A nanobody against an exported protein from Alcaligenes

The site on this Alcaligenes exported protein mixes greasy and charged side chains along strands, loops and a little helix. A binder must cover the greasy parts without stripping water from polar groups it cannot pair with. Every structure and binding effect described here is computed, and none is measured.

Target: MGGALVPMAQAQYVGPSSQKTFTNVEQVTKNAKDDDPVALRGKLVRKVSNETYVFADETGEIQVEIDDKIFPKEPVDANTTVEIVGEMDKAIVGTSEVDVKAITIVR

Starting nanobody: QVQLQESGGGLVQTGGSLRLSCKASGRTSRVYAMAWSRQAPGKQREFVASISVIFGTAYYSGSVKGRFTVSRDNAKETVYLQMNDLKPEDSAVYYCAAAVGGSDVESLDVYDYWGRGTQVTVSS

This is the structural model for those sequences.
Amino acid sequence: MGGALVPMAQAQYVGPSSQKTFTNVEQVTKNAKDDDPVALRGKLVRKVSNETYVFADETGEIQVEIDDKIFPKEPVDANTTVEIVGEMDKAIVGTSEVDVKAITIVR
Amino acid sequence: QVQLQESGGGLVQTGGSLRLSCKASGRTSRVYAMAWSRQAPGKQREFVASISVIFGTAYYSGSVKGRFTVSRDNAKETVYLQMNDLKPEDSAVYYCAAAVGGSDVESLDVYDYWGRGTQVTVSS
């Protein structure tokens, strides 16, 4: 038996946590900083330019960049539900975007 | 950088069930999808099932849909394959896989890391 130990103050980590992934457009728009991880489920509602799309979920719209090399080979239209994973790219000038690393069609 | 260890394989009779497990370790924070594939002797490796890590969306090959269920315990970084109503055609080495990029989680080409496999044998 260990003797009766005086309770000791537990060390607490009180600094920022980098474990949170933002999971809707509103959270990303309000809270995500450059390079923060993002995971979103919604639709690519229109194409803006080469490799740039507008993504929408129930909470809003945000521009996303999706490299042609990872874009789904199956047809994707404005009614197709997708899941995207990537990182926030905060722009100093111009439009901030999600830099998409992976995209999957939801069936 | 990601290591995958399958377990749960074995010998079962036609109509039986098995549950496979795949434990992921290493740099798993980038993994967005995990999958099961299988390879029978003399055949090409084929897709069985996959699951997205964040949202839990599951995908199945036509040959196993309705009989197999893929699931994930994110806290344990473990993916499961519940295999019910097993047939002799399901006999194969089953491989776990993990993807950190790409788009088609039903294509084996997007998976960057692979386990060593576990044998499933279904006797007639």

Numbering is sequential along each chain, without an antibody scheme. Mutations always belong to the binder, and each mutant is built on the running best, initially the starting nanobody.

Does p.Ile54Met + p.Thr57Ala + p.Asp104Ser undermine what the running best already does well? Prediction: yes, severely, and no reliable pose emerges. In CDR2, Ile54 rests against target Ala39 and Thr57 hydrogen-bonds to target Arg41 and Glu83, while Asp104 in CDR3 only grazes target Ile103. Alanine cannot make those hydrogen bonds, which may contribute.

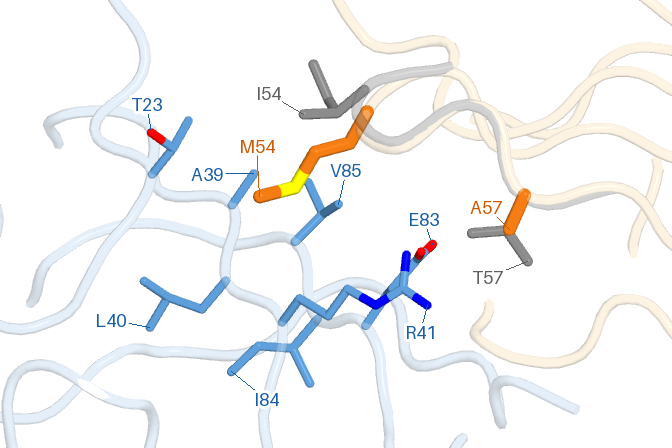
p.Ile54Met and p.Thr57Ala overlaid on the earlier pose near target Ala39, Arg41 and Glu83, with old side chains gray, new ones orange and target residues blue. These views use one predicted model apiece and draw its polar contacts as dashes; only those that persist from model to model count as bonds in the text.

Is p.Ser52Glu + p.Thr57Ile + p.Tyr59Lys a gain-of-affinity combination? Prediction: no, affinity drops sharply, with no dependable pose. Ser52 in CDR2 hydrogen-bonds to target Glu83, which could repel a glutamate. Also removed are Thr57's hydroxyl and Tyr59, which lies against target Thr104 and bonds to the backbone of target Ile105.

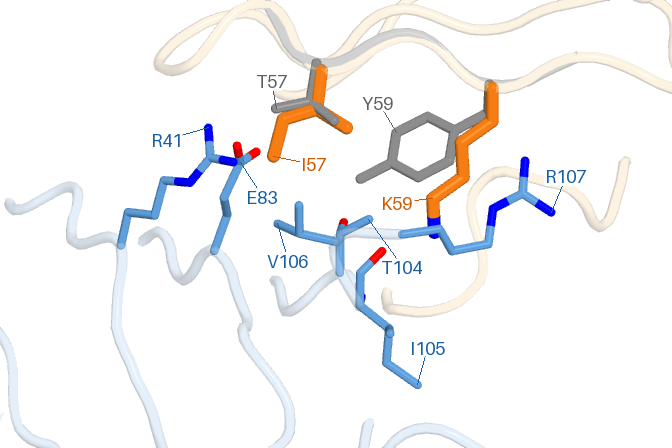
p.Tyr59Lys and p.Thr57Ile overlaid on the earlier pose near target Arg41, Glu83 and Ile105.

Quick check on p.Tyr59Lys + p.Gly102Tyr + p.Glu106Asp: gain, loss, or wash? Prediction: a large loss, with placement uncertain. In CDR3, Gly102 pairs backbone to backbone with target Ile103, an approach that a ring might obstruct. Shortening Glu106 could also strain its salt bridge to target Arg107.

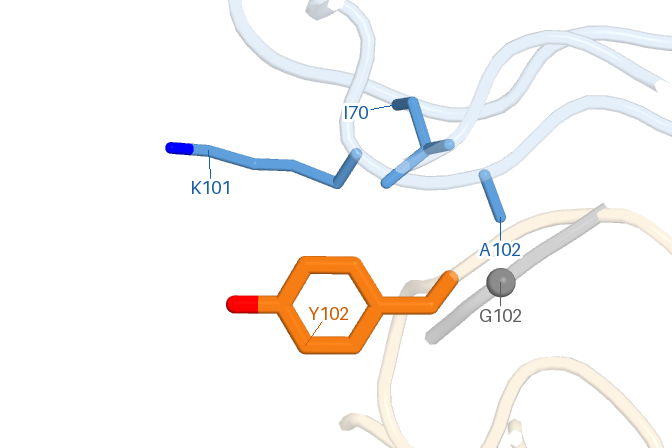
p.Gly102Tyr near target Ile70, Lys101 and Ala102.

What would you expect from p.Tyr32Arg + p.Thr57Ile? Prediction: much weaker binding, with no settled pose. The CDR1 ring that covers target Ala102 becomes a charged chain, and position 57 again loses its hydroxyl. Either could be responsible.

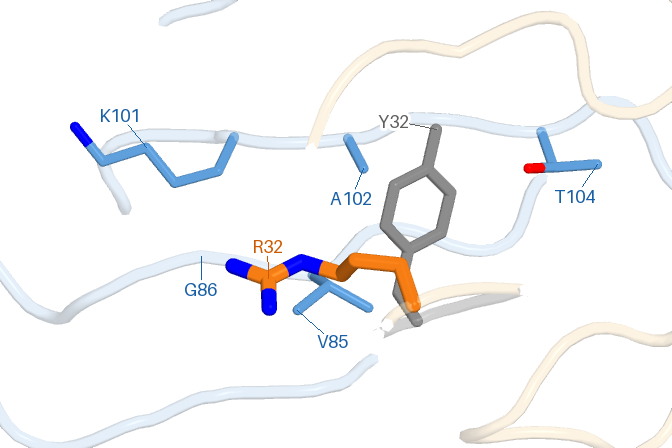
p.Tyr32Arg overlaid on the earlier pose near target Val85, Lys101 and Ala102.

In which direction does p.Ser103Leu + p.Glu106Asp push binding? Prediction: steeply downward, leaving the arrangement uncertain. Binder Ser103 nestles against target Pro72 and Ile103 and hydrogen-bonds to the backbone of target Ile70. Leucine adds bulk and cannot make that bond, though the shortened acid may also matter.

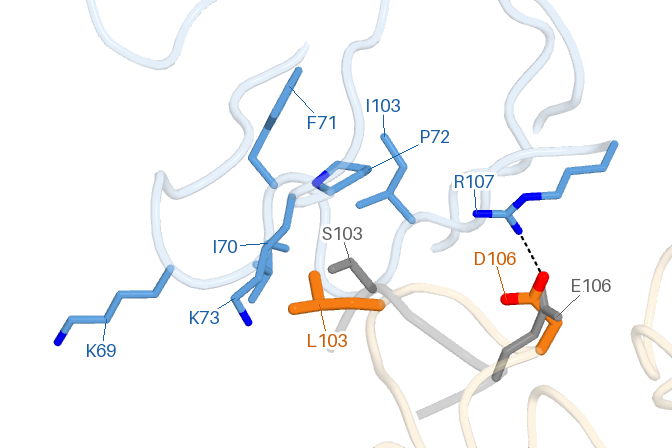
p.Ser103Leu and p.Glu106Asp near target Ile70, Pro72 and Arg107.

How does p.Ser52Tyr + p.Ile54Trp compare with the running best? Prediction: it falls far short and finds no convincing pose. Big rings replace the smaller side chains facing target Glu83 and Ala39, so crowding is plausible.

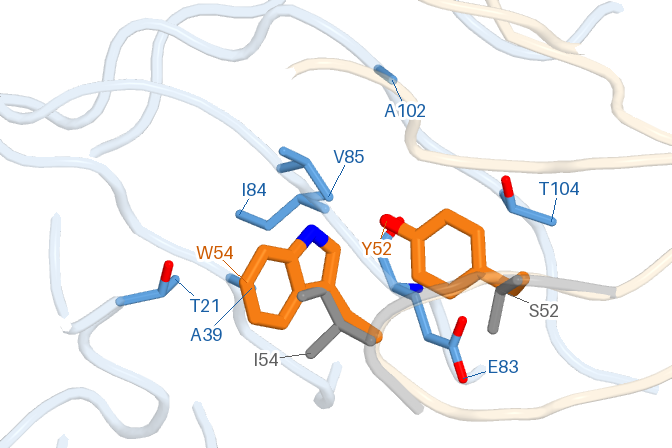
p.Ile54Trp and p.Ser52Tyr overlaid on the earlier pose near target Ala39 and Glu83.

Does p.Phe55Leu + p.Ser103Ile undermine the running best? Prediction: yes, badly, and the complex cannot be placed reliably. Phe55 in CDR2 spreads across target Ala39, Leu40, Arg41 and Glu83. Leucine offers less flat surface, while isoleucine removes the hydroxyl at binder position 103.

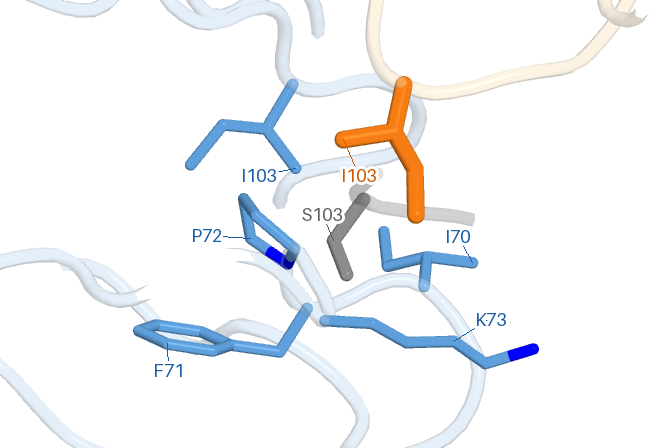
p.Ser103Ile near target Ile70, Pro72 and Ile103.

Does p.Tyr59Asp + p.Gly101Glu gain affinity? Prediction: no, affinity is about unchanged. Asp59 gives up tyrosine's contacts and only brushes target Arg107. Glu101 in CDR3 skims target Ile70 and Ala102 as well as Lys101, which glycine already grazed. Binder Gly102 gains a backbone bond to target Lys101, so gains and losses may cancel.

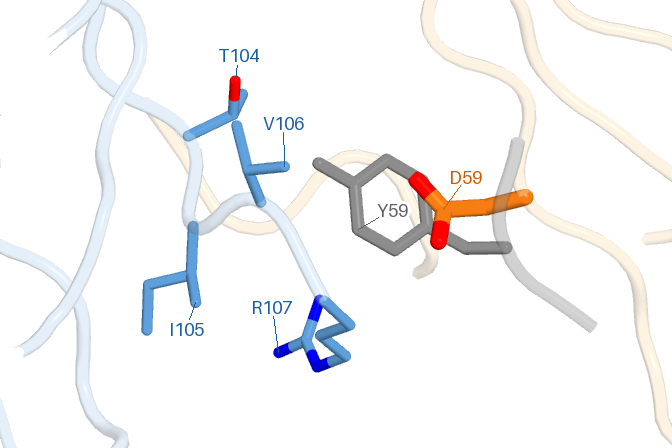
p.Tyr59Asp near target Thr104, Ile105 and Arg107.

Gain, loss, or wash for p.Tyr32Leu + p.Phe55Tyr + p.Thr57Gln? Prediction: a heavy loss, without a trustworthy pose. The contacts with target Ala102, the Ala39 patch and Glu83 are all altered at once, so no single cause stands out.

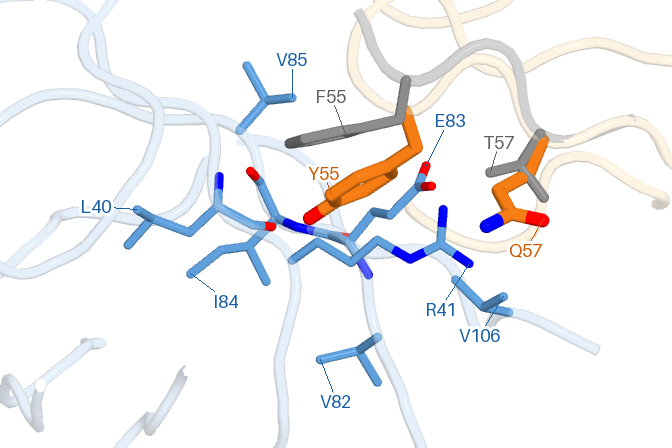
p.Phe55Tyr and p.Thr57Gln overlaid on the earlier pose near target Leu40, Arg41 and Glu83.

What should p.Ser29Phe + p.Ser52Gly + p.Asp109Gly do? Prediction: expect roughly unchanged binding. Phe29 in CDR1 just reaches target Ser17, and position 109 still makes no lasting contact. Gly52 loses the bond to target Glu83 and Thr57 loses target Arg41, while Gly102 gains its backbone bond to target Lys101. Neither lost bond seems indispensable.

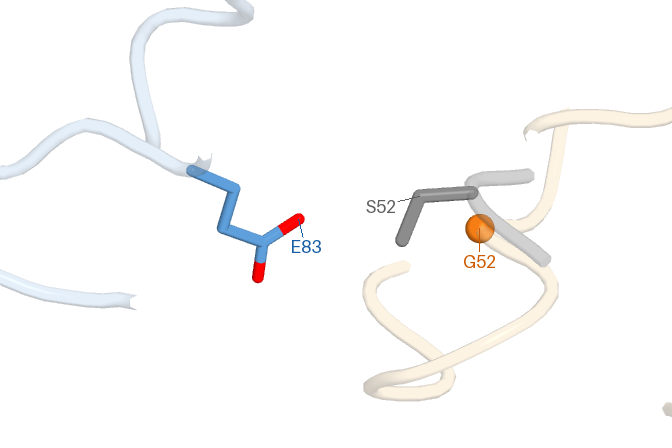
p.Ser52Gly beside target Glu83.

Which way does p.Tyr59Val + p.Ser103Gly push binding? Prediction: it stays about level, although the pose shifts. Val59 moves to target Val106, and Gly103 trades serine's contacts for backbone bonds to target Ile103 and Ile105. Binder Gly102 and Val105 lose their holds on that strand, but new contacts with target Thr23 and Glu74 may compensate.

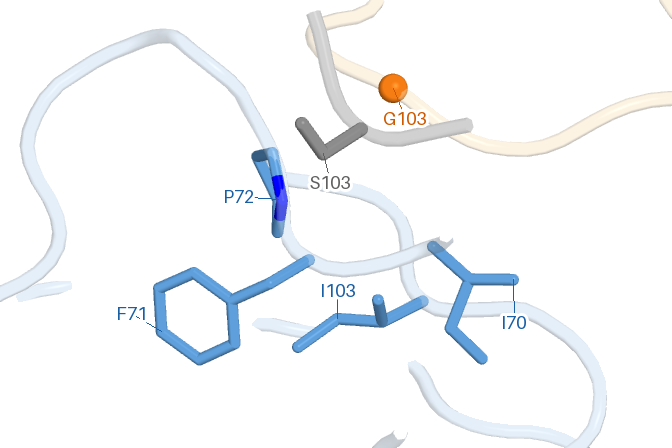
p.Ser103Gly near target Ile70, Pro72 and Ile103.

How does p.Ser52Thr + p.Gly101Glu compare with the running best? Prediction: it outperforms it by a wide margin and takes its place. Thr52 keeps the bond to target Glu83 while adding a methyl group, and Glu101 lightly touches target Ile70 and Lys101. Binder Tyr32 gains contact with target Val85, and Gly102 bonds to the backbone of target Lys101. That bond also appears in neutral mutants, so these modest changes do not fully explain the gain.

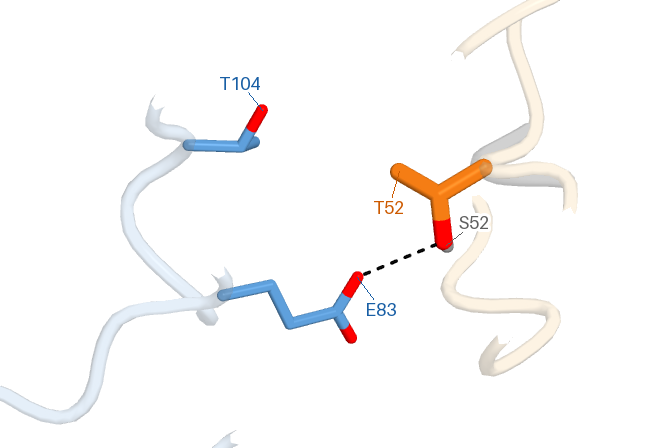
p.Ser52Thr near target Glu83 and Thr104.

Does p.Phe55Gly + p.Tyr59Thr + p.Gly102Tyr undermine the running best? Prediction: yes, greatly, and no credible pose remains. CDR2 loses contacting rings, while new bulk lands where CDR3 pairs with the backbone of target Lys101 and Ile103. Both changes could hurt.

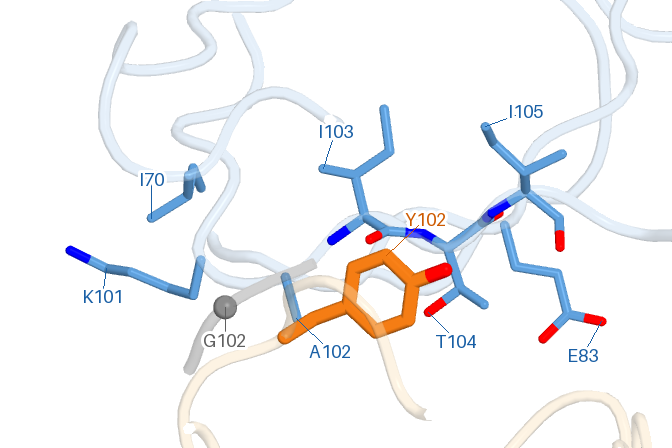
p.Gly102Tyr overlaid on the earlier pose near target Lys101, Ala102 and Ile103.

Does p.Phe55Tyr + p.Ser103Gln gain affinity? Prediction: no, affinity falls sharply. Tyr55 keeps the ring contacts and adds hydrogen bonds to the backbone of target Thr23, Ala39 and Arg41. Gln103 touches target Ile70 and Pro72 but loses serine's backbone bond and its contact with target Ile103. Extra hydrogen bonds need not pay, since burying polar groups costs their bonds to water.

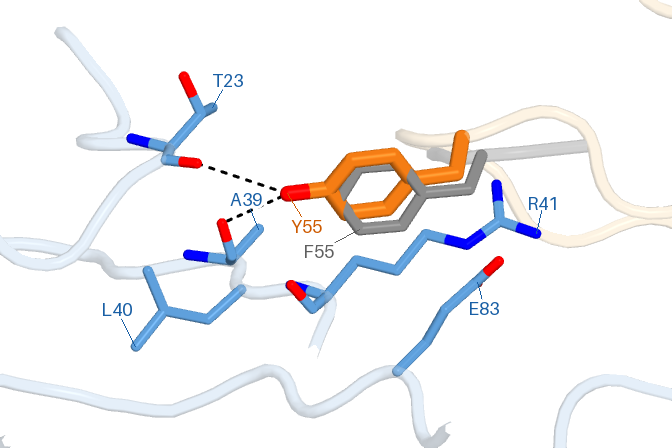
p.Phe55Tyr near target Thr23, Ala39 and Arg41.

Is p.Phe55Tyr + p.Gly102Ala a gain, loss, or wash? Prediction: a large loss, with the pose unresolved. The added hydroxyl may suit the target Ala39 patch poorly, or even a methyl may disturb the backbone pairing with target Lys101 and Ile103.

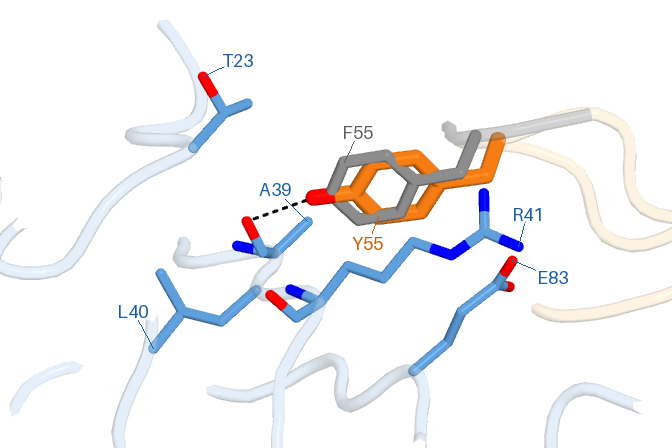
p.Phe55Tyr near target Ala39, Leu40 and Arg41.

What would you expect from p.Arg27Ile + p.Tyr32Phe + p.Ser103Asn? Prediction: stronger binding, making this the running best. Position 27 in CDR1 has no steady contact before or after. Phe32 keeps target Val85 and Ala102 and adds Ile103 and Thr104, perhaps fitting closer without a hydroxyl. Asn103 rests against target Ile70 and bonds to the backbone of target Phe71 instead, while binder Tyr59 slips off target Thr104. Credit cannot be divided.

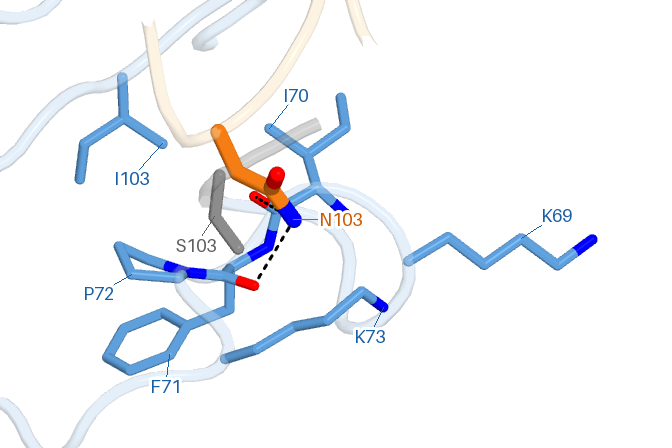
p.Ser103Asn near target Ile70, Phe71 and Pro72.

In which direction does p.Thr52Asn + p.Asn103Ser push binding? Prediction: upward, and it becomes the running best. Asn52 bonds to target Thr104 instead of Glu83, and Ser103 recovers its contacts with target Ile70, Pro72 and Ile103. The pose shifts: binder Ile54 moves from target Ala39 to Val85, and binder Phe32 releases target Val85 and Ile103. Binder Asp104 now lies against target Lys73 and bonds to its backbone, which may help.

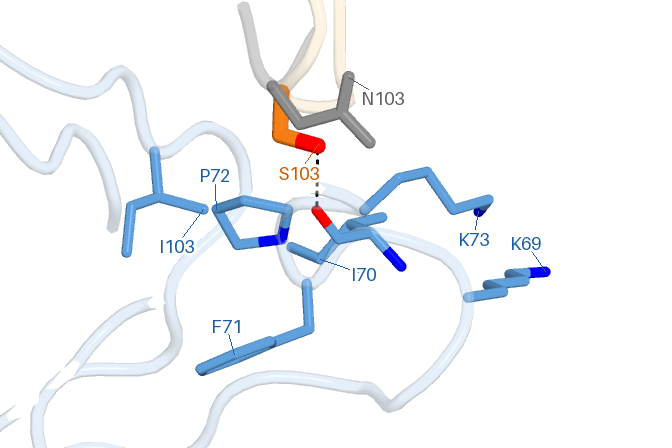
p.Asn103Ser near target Ile70, Pro72 and Ile103.

How does p.Arg30Tyr + p.Phe55Gly + p.Tyr59Thr compare with the running best? Prediction: it falls far short, with no clear placement. Replacing Arg30 in CDR1 removes a positive charge near target Lys101, but any relief is probably outweighed by losing Phe55's cover of target Ala39 and Leu40 and Tyr59's bond to target Ile105.

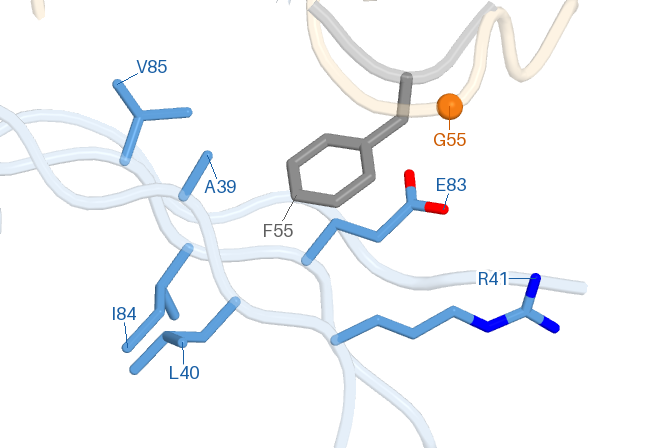
p.Phe55Gly overlaid on the earlier pose near target Ala39, Leu40 and Glu83.

Does p.Arg30Asp + p.Asp104Tyr undermine the running best? Prediction: yes, it weakens binding. Asp30 turns the like-charge pairing with target Lys101 into a salt bridge and adds a backbone hydrogen bond. However, Tyr104 gives up target Lys73 for Glu74, and the pose shifts, which may cost more than the bridge returns.

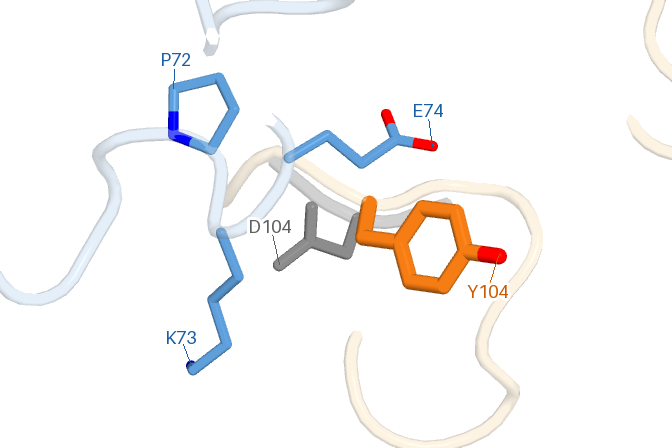
p.Asp104Tyr near target Pro72, Lys73 and Glu74.

The best design overall carries p.Arg27Ile + p.Tyr32Phe + p.Ser52Asn + p.Gly101Glu. It is predicted to bind far better than the start, with a confidently modelled interface.

Final nanobody: QVQLQESGGGLVQTGGSLRLSCKASGITSRVFAMAWSRQAPGKQREFVASINVIFGTAYYSGSVKGRFTVSRDNAKETVYLQMNDLKPEDSAVYYCAAAVEGSDVESLDVYDYWGRGTQVTVSS

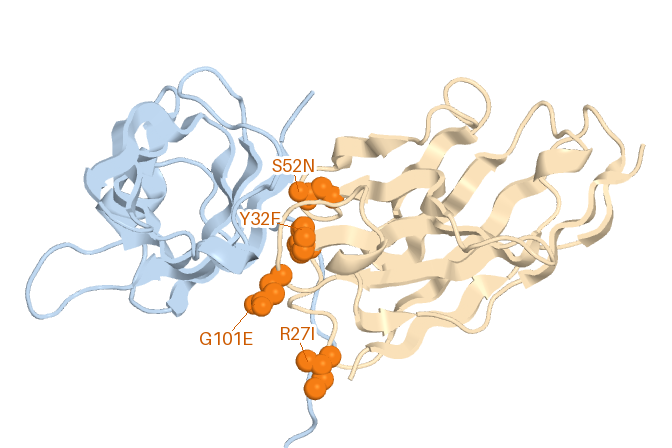
The final complex, with the target pale blue, the binder pale orange and side chains that differ from the start as orange spheres.

Because mutations always arrive together, these preferences are inferences. In CDR3, the predictions favor Gly102 for backbone pairing with target Lys101 and Ile103, and a small residue at 103, such as serine, beside target Ile70 and Pro72. Binder Asp104, Val105 and Glu106 extend the interface to target Lys73, Thr104 and Arg107, respectively.

Elsewhere, they favor Phe55 over target Ala39 and Leu40, Thr57 bonding to target Glu83, a compact polar residue at 52, and hydrophobic Phe32 and Ile54 against target Ala102 and Val85. Binder Tyr59 bonds to target Ile105 but appears more replaceable. They argue against substituting binder Phe55, Thr57 or Gly102, placing glutamate or tyrosine at 52, or placing leucine, isoleucine or glutamine at 103: every mutant containing such a change is predicted to bind far worse.